Designing a minibinder against a DUF2513 domain-containing protein

An isoleucine presents its branched, oily side chain from a beta strand of the target, with charged residues nearby. The target is a DUF2513 domain-containing protein from Eubacteriales, possibly just one domain of it, and the binder has 92 residues. Every structure and binding outcome here comes from computation, and none from measurement.

Target sequence: MKRNFDLIRHILLKIEESDSERMTIDDFVTDEYSPKEISFHIRLLLDVNYIEATSIRTLGSPFEEFIVQRITMFGYEYLDSVRDPKIWTETKAKLQKATSSVSLEIVKSVATKIISGMLGI

Starting binder: NVEIEIFLTSDGETIERVDADVDPNGKSEKDAYKRIFDVLIYVMAKVLPITNAIKEAKEALDEFKKNGSATFTFTDKETGKKYLLKVKSSNQ

The predicted pose of the binder on its target:
């Protein structure tokens, strides 16, 4: 499954919007994003320490389940760079001209440069 | 990790079975119990309204803290159905 940076941004925004420390996959489902896609991306965010979550395996679920507690400081630093819809749109446009795959650090760096340019610093 | 199973007592049907990672990277004991509490709520919410699930999960957690495991029964007051929950540590 390919990484979807729109979905990563969606997950982080949903956690920030919520007062719950017990979010599950169903809290992130939309018409655009399936439970399996959300499970894959929560695992990615947990592995890079952008979120805190409890990993759950069940015999009845075809994918890893989670109870999501919060965003970490590292996750907030990323989210702060991409949260603004105008910044995010410009970031995606610049990334279209990149290689076929970029890291979360590259996405953050591009977004940060756009923000700095808008502020004249 | 912890293993949590919940059964319907009338026929022994397994309602849910989970294995959860509640102490990643050897964090504090308090953090582990909070994660265990959240998993207990998750499991019990399969068969109870969330407010009742939180109450029953607290009782099961208290037994787990005392004994290192729990075998805990509870009743859904709305249906009269009785459930058996088992909690144990799944590694050292």
């Amino acid at each position: 499954m390919k990484r979807n940076f729109d979905l990563i941004r969606h997950i982080l925004l949903k956690i920030e919007e919520s007062d719950s420390e017990r979010m599950t996959i169903d809290d992130f489902v939309t018409d655009e994003y399936s439970p399996k896609e959300i499970s894959f991306h929560i695992r990615l965010l947990l592995d890079v320490n952008y979120i805190e979550a409890t990993s759950i395996r069940t015999l009845g679920s075809p994918f890893e389940e989670f109870i999501v507690q919060r965003i970490t400081m590292f996750g907030y630093e990323y989210l702060d760079s991409v949260r603004d819809p105008k910044i995010w749109t410009e970031t995606k446009a610049k990334l279209q001209k990149a290689t076929s795959s970029v890291s979360l650090e590259i996405v953050k760096s591009v977004a940060t440069k756009i923000i700095s340019g808008m502020l004249g610093i | 990790n912890v293993e949590i199973e919940i059964f319907l007592t009338s026929d022994g049907e397994t309602i849910e079975r989970v294995d959860a990672d509640v102490d990643p990277n050897g964090k504090s004991e308090k953090d582990a119990y909070k994660r265990i509490f959240d998993v207990l709520i998750y499991v019990m919410a399969k068969v109870l309204p969330i407010t009742n699930a939180i109450k029953e999960a607290k009782e099961a957690l208290d037994e787990f803290k005392k004994n290192g495991s729990a075998t805990f029964t509870f009743t859904d007051k709305e249906t009269g159905k009785k459930y058996l929950l088992k909690v144990k540590s799944s590694n050292q």

The isoleucine is target Ile56. The binder's second strand pairs with the strand that carries it, while the binder's first helix lies across the neighbouring side chains. Each step makes several swaps in the current lead, the best design so far, and is judged against it. Residues belong to the binder unless marked as the target's.

Step 1 puts glutamate in place of Asp21, whose backbone pairs with target Ser55, and proline in place of Ile41, which rests on target Arg22. This variant is predicted to underperform the starting design by far. Glu21 only grazes the target, and Pro41 has no lasting contact. Proline probably distorts the helix, though the lost strand pairing may also matter.

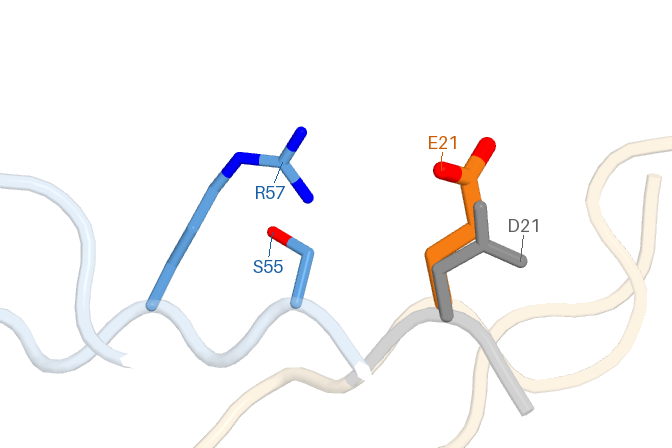
Glutamate in place of Asp21, with the old side chain gray, the new one orange, and target Ser55 and Arg57 blue. Throughout, dashed lines are the polar contacts of just the one model drawn; the discussion ignores those that don't recur across predictions.

Step 2 puts glutamine in place of Arg17, which touches target Leu59, and valine in place of Tyr42, which covers target Thr24, Ile56 and Ile67. The prediction marks the pair as strongly affinity-reducing. The binder can no longer be placed reliably. Valine may be too short to span the patch that the ring covers.

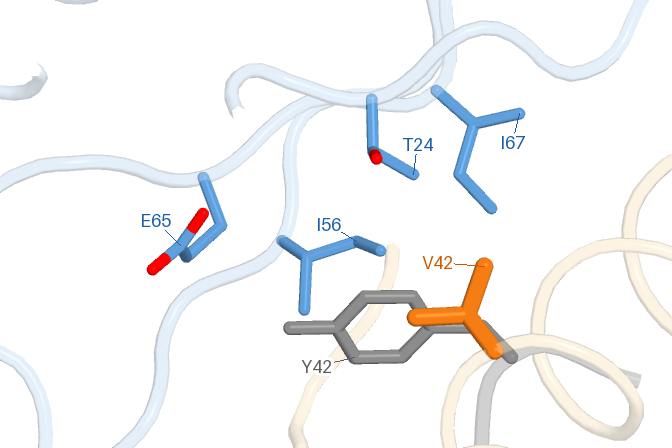
Valine in place of Tyr42, with target Thr24, Ile56, Glu65 and Ile67.

Step 3 puts glutamine in place of both Asp19 and Asn25, and arginine in place of Ile41. Asp19 pairs with the backbone of target Arg57, Asn25 is a loop residue without stable contact, and Ile41 meets target Arg22. Computed affinity increases, and this becomes the current lead. Gln19 keeps the pairing, Gln25 stays free, and Arg41 lies against target Arg22 despite their like charges. These contacts do not explain the gain.

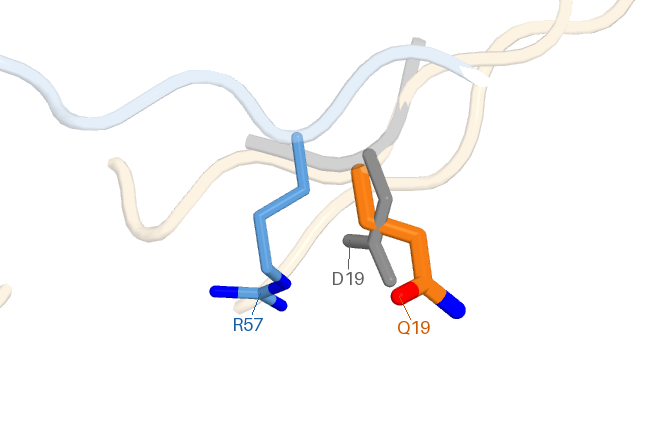
Glutamine in place of Asp19, with target Arg57.

Step 4 puts serine in place of Val18, which touches target Ile56 and Thr58, and glutamate in place of Gln19, opposite target Arg57. Predicted binding improves, and both swaps are kept. Ser18 hydrogen-bonds to target Thr58, while Glu19 adds a salt bridge to target Arg57. On the helix, Tyr42 gains a hydrogen bond to target Glu65. Better polar matching is the likely reason.

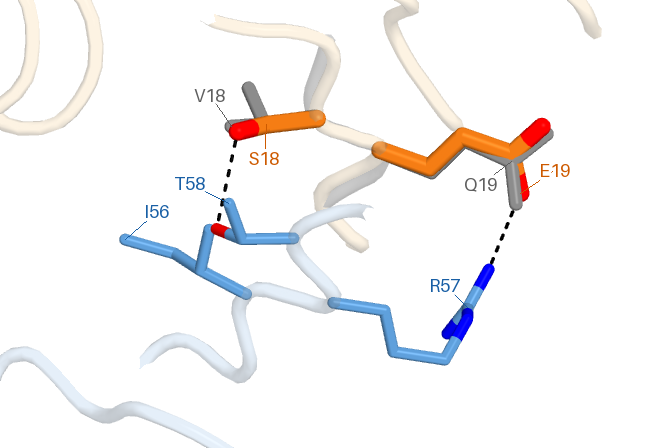
Serine in place of Val18 and glutamate in place of Gln19, with target Ile56, Arg57 and Thr58.

Step 5 puts tyrosine in place of the salt-bridging Glu19, and threonine in place of Val39, a helix residue on target Ile56. Modelled affinity falls sharply. Backbone pairing survives and Thr39 still meets the isoleucine, but the salt bridge goes and Ala20 loses touch with target Ile56. Either those losses or a hydroxyl against an oily surface could be responsible.

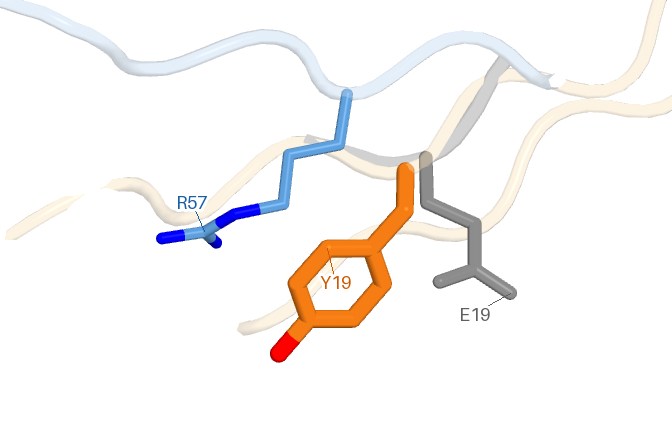
Tyrosine in place of Glu19, with target Arg57.

Step 6 puts tyrosine in place of Arg35, which hydrogen-bonds from the helix to target Thr54 and the backbone of target Ala53, and isoleucine in place of Tyr42, over the hydrophobic patch. This binder is expected to trail the current lead badly. No dependable complex emerges. Losing arginine's reach, the flat ring at position 42, or both may unseat the helix.

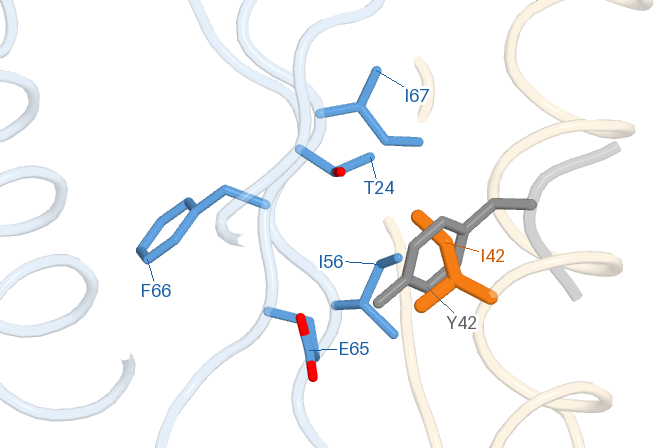
Isoleucine in place of Tyr42, with target Thr24, Ile56, Glu65, Phe66 and Ile67.

Step 7 puts phenylalanine in place of Lys34, salt-bridged to target Glu21, and glutamine in place of Arg41, beside target Arg22. These helix swaps are predicted to be affinity-reducing. Phe34 finds no stable partner and Gln41 merely brushes the arginine, so the helix probably loses some grip at both points.

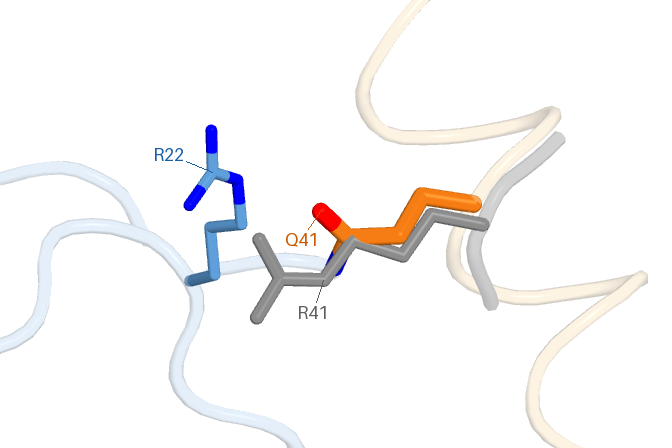
Glutamine in place of Arg41, with target Arg22.

Step 8 puts serine in place of both Arg35, bonded to target Ala53 and Thr54, and Asp38, which touches target Ile67 and forms a salt bridge with target Arg22. Computed affinity decreases greatly. Ser35 hardly reaches the target, and Ser38 retains only target Ile67. Short, neutral side chains seem unable to replace these polar links.

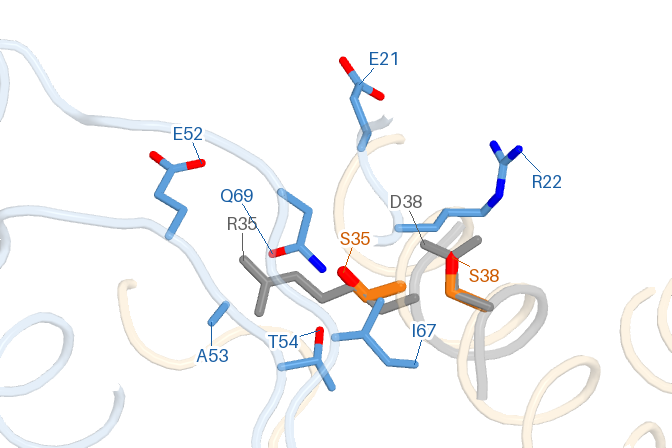
Serine in place of Asp38 and Arg35, with target residues including Arg22, Ala53, Thr54 and Ile67.

Step 9 puts arginine in place of Glu16, aspartate in place of Ala20 and leucine in place of Arg35. On the strand, Glu16 touches target Thr58 near the like-charged target Glu65, and Ala20 sits on target Ile56; Arg35 supplies its two hydrogen bonds. Predicted binding worsens severely, leaving no trustworthy arrangement to inspect. A charge against isoleucine and a leucine side chain unable to hydrogen-bond are both plausible causes.

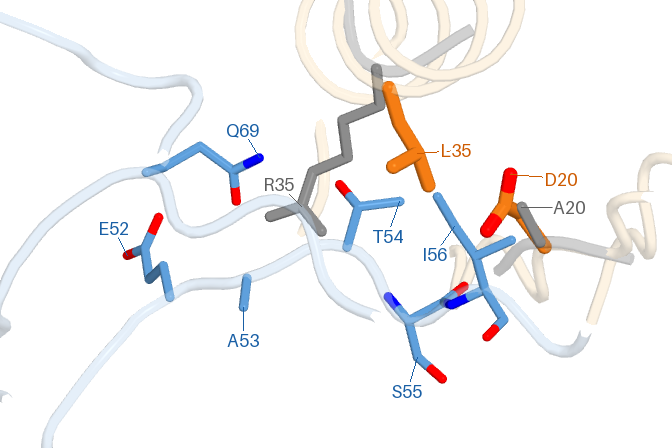
Leucine in place of Arg35 and aspartate in place of Ala20, overlaid on the current lead's pose, with target Glu52 through Ile56 and Gln69.

Step 10 puts serine in place of Glu16, on target Thr58, and tyrosine in place of Lys46, which forms a salt bridge from the helix to target Glu65. Expected affinity falls steeply, and the binder's position becomes uncertain. Removing that glutamate's positive partner may contribute, but the two swaps cannot be separated.

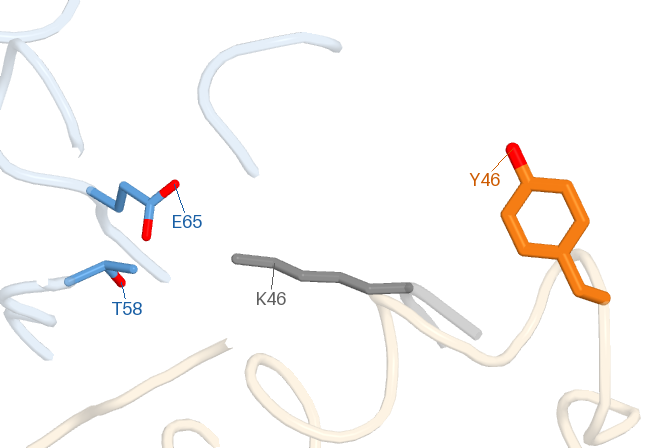
Tyrosine in place of Lys46, overlaid on the current lead's pose, with target Thr58 and Glu65.

Step 11 puts tyrosine in place of Glu16, on target Thr58, and asparagine in place of Asp38, the charge partner of target Arg22. The variant is predicted to underperform the current lead. Tyr16 gains a hydrogen bond to target Thr58, while Asn38 keeps its packing but loses the salt bridge. Since asparagine nearly matches aspartate in shape, the missing charge is a reasonable suspect.

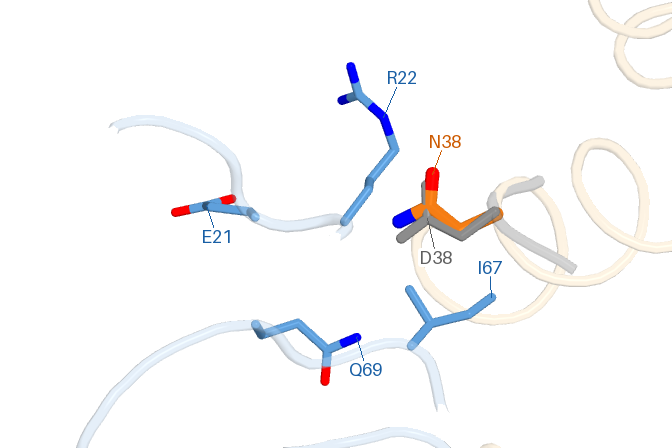
Asparagine in place of Asp38, with target Glu21, Arg22, Ile67 and Gln69.

Step 12 puts leucine in place of Arg17, and phenylalanine in place of both Leu40 and Tyr42. Arg17 pairs with and touches target Leu59, Leu40 has no stable target contact, and Tyr42 covers the patch and bonds to target Glu65. The set is computed to be strongly affinity-reducing. Leu17 preserves its contacts, but Phe42 loses that bond and target Ile67, and Ser18 and Arg35 each lose a hydrogen bond. Phe40, still off the interface, may shift the binder's own packing.

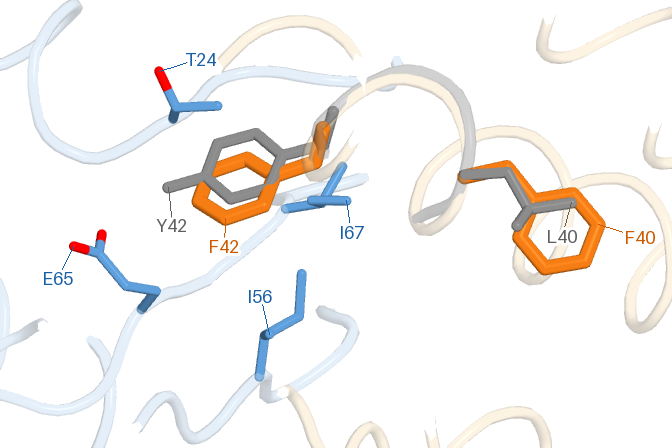
Phenylalanine in place of Tyr42 and Leu40, with target Thr24, Ile56, Glu65 and Ile67.

Step 13 puts arginine in place of Glu16, near target Thr58 and Glu65, and glutamate in place of Asp31, a helix residue with no lasting contact. Predicted affinity increases, giving a new current lead. Arg16 hydrogen-bonds to target Thr58 and takes over from Lys46 the salt bridge to target Glu65. Glu31 forms one with target Arg70, though it also nears target Glu52. Both swaps plausibly improve charge pairing, which suggests that the loss in step 9 comes from its other two swaps.

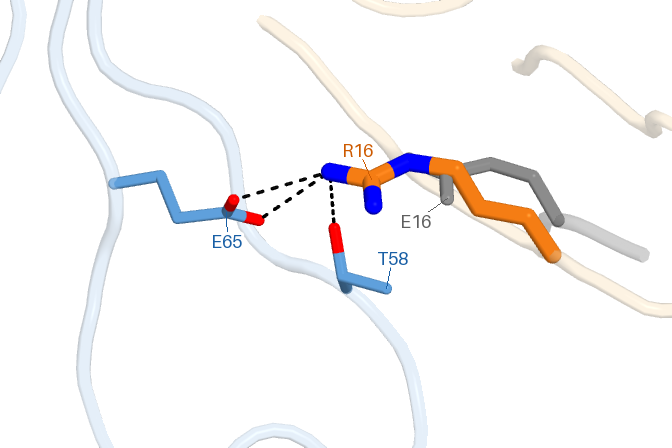
Arginine in place of Glu16, with target Thr58 and Glu65.

Step 14 puts isoleucine in place of Arg17, on target Leu59, phenylalanine in place of Tyr42, on the patch, and glutamine in place of Asn52, off the interface in the second helix. Modelled binding worsens. Ile17 keeps only the backbone bond, Phe42 packs without a hydrogen bond, and Gln52 stays free. Arg16 loses its contacts as Lys46 regains target Glu65. Several small changes may be adding up.

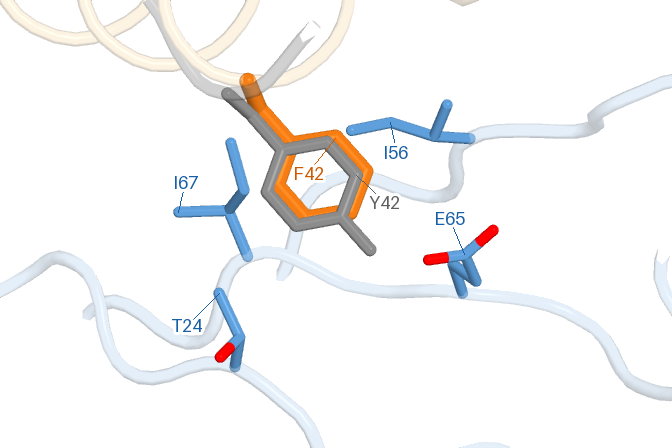
Phenylalanine in place of Tyr42, with target Thr24, Ile56, Glu65 and Ile67.

Step 15 puts asparagine in place of Ser18, bonded to target Thr58, glutamine in place of Glu31, paired with target Arg70, and tryptophan in place of Tyr42, on the patch. Predicted affinity falls a long way, and no reliable binding geometry remains. Tryptophan may be too bulky here, but three interface positions change at once.

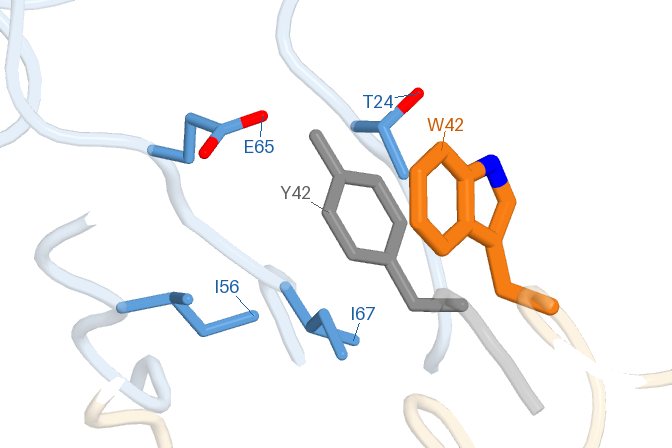
Tryptophan in place of Tyr42, overlaid on the current lead's pose, with target Thr24, Ile56, Glu65 and Ile67.

Step 16 puts phenylalanine in place of Tyr42, on the patch, and alanine in place of Lys77, a loop residue off the interface. This binder is predicted roughly to match the current lead, which is retained. Phe42 keeps the ring's packing, and Lys46 again pairs with target Glu65. The ring therefore seems to matter more than its hydroxyl.

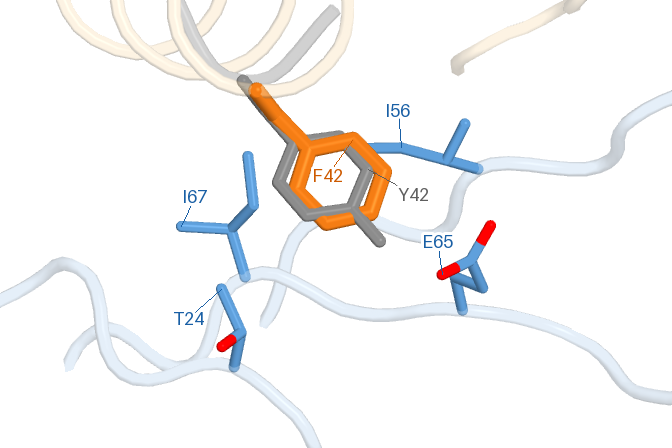
Phenylalanine in place of Tyr42, beside target Thr24, Ile56, Glu65 and Ile67.

Step 17 puts tyrosine in place of Glu19, now linked to target Arg57 only through the backbone, and histidine in place of Ala20, on target Ile56. The prediction labels this strongly affinity-reducing. Tyr19 keeps the pairing, His20 meets target Thr54 instead, and Arg16 loses its polar links. Bulky rings may fit this strand poorly, consistent with step 5.

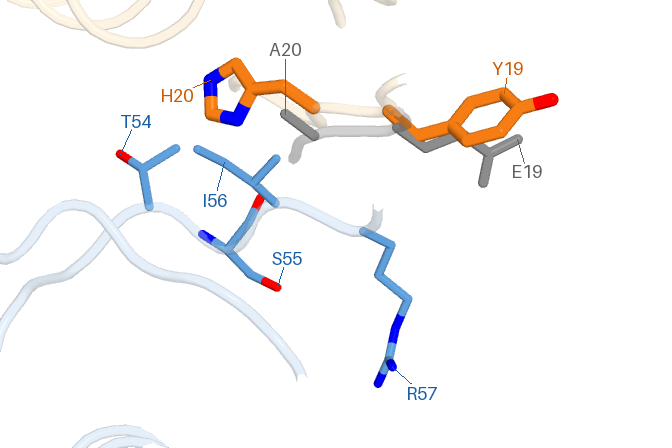
Histidine in place of Ala20 and tyrosine in place of Glu19, with target Thr54, Ser55, Ile56 and Arg57.

Step 18 puts valine in place of Ile6, and isoleucine in place of both Arg17 and Leu48. Of these, only Arg17 steadily touches the target, at its Leu59. Computed affinity is approximately maintained, and the swaps are not kept. Ile17 preserves both pairing and packing, so arginine seems dispensable there. Arg16 loses its contacts here too, so that loss alone is unlikely to explain step 14.

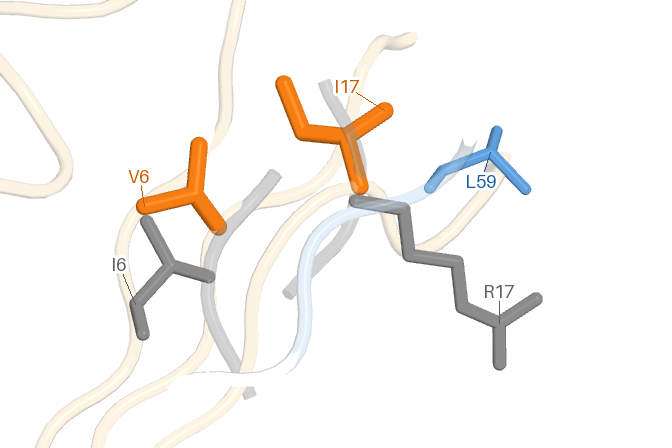
Isoleucine in place of Arg17 and valine in place of Ile6, with target Leu59.

The best design is the one from step 13, predicted to bind far better than the start. It carries Arg16, Ser18, Glu19, Gln25, Glu31 and Arg41.

Final binder: NVEIEIFLTSDGETIRRSEADVDPQGKSEKEAYKRIFDVLRYVMAKVLPITNAIKEAKEALDEFKKNGSATFTFTDKETGKKYLLKVKSSNQ

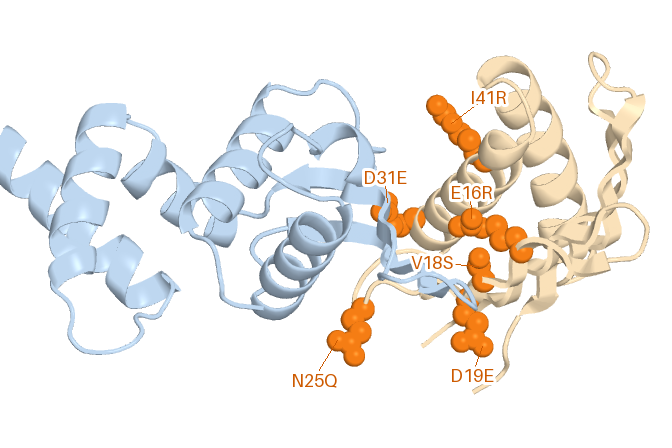
The final complex, with the target pale blue, the binder pale orange and side chains that differ from the start as orange spheres.

Against this target, the predictions favor a strand whose backbone at positions 17, 19 and 21 pairs with target Leu59, Arg57 and Ser55. Along it, they favor arginine at 16 facing target Glu65, a small hydroxyl at 18 for target Thr58, glutamate at 19, and a small nonpolar residue at 20 over target Ile56.

On the helix, they favor tyrosine, or in some settings phenylalanine, at 42 and valine at 39 over the hydrophobic patch. Complementary charges surround it: Glu31, Lys34, Arg35 and Asp38 meet target Arg70, Glu21, Glu52 and Arg22, respectively. They argue against proline in the helix, rings at 19, bulk or charge at 20, a larger residue at 40, neutral replacements at 34, 35 or 38, and branched aliphatics or tryptophan at 42. Because swaps always come in groups, each single-position preference remains an inference.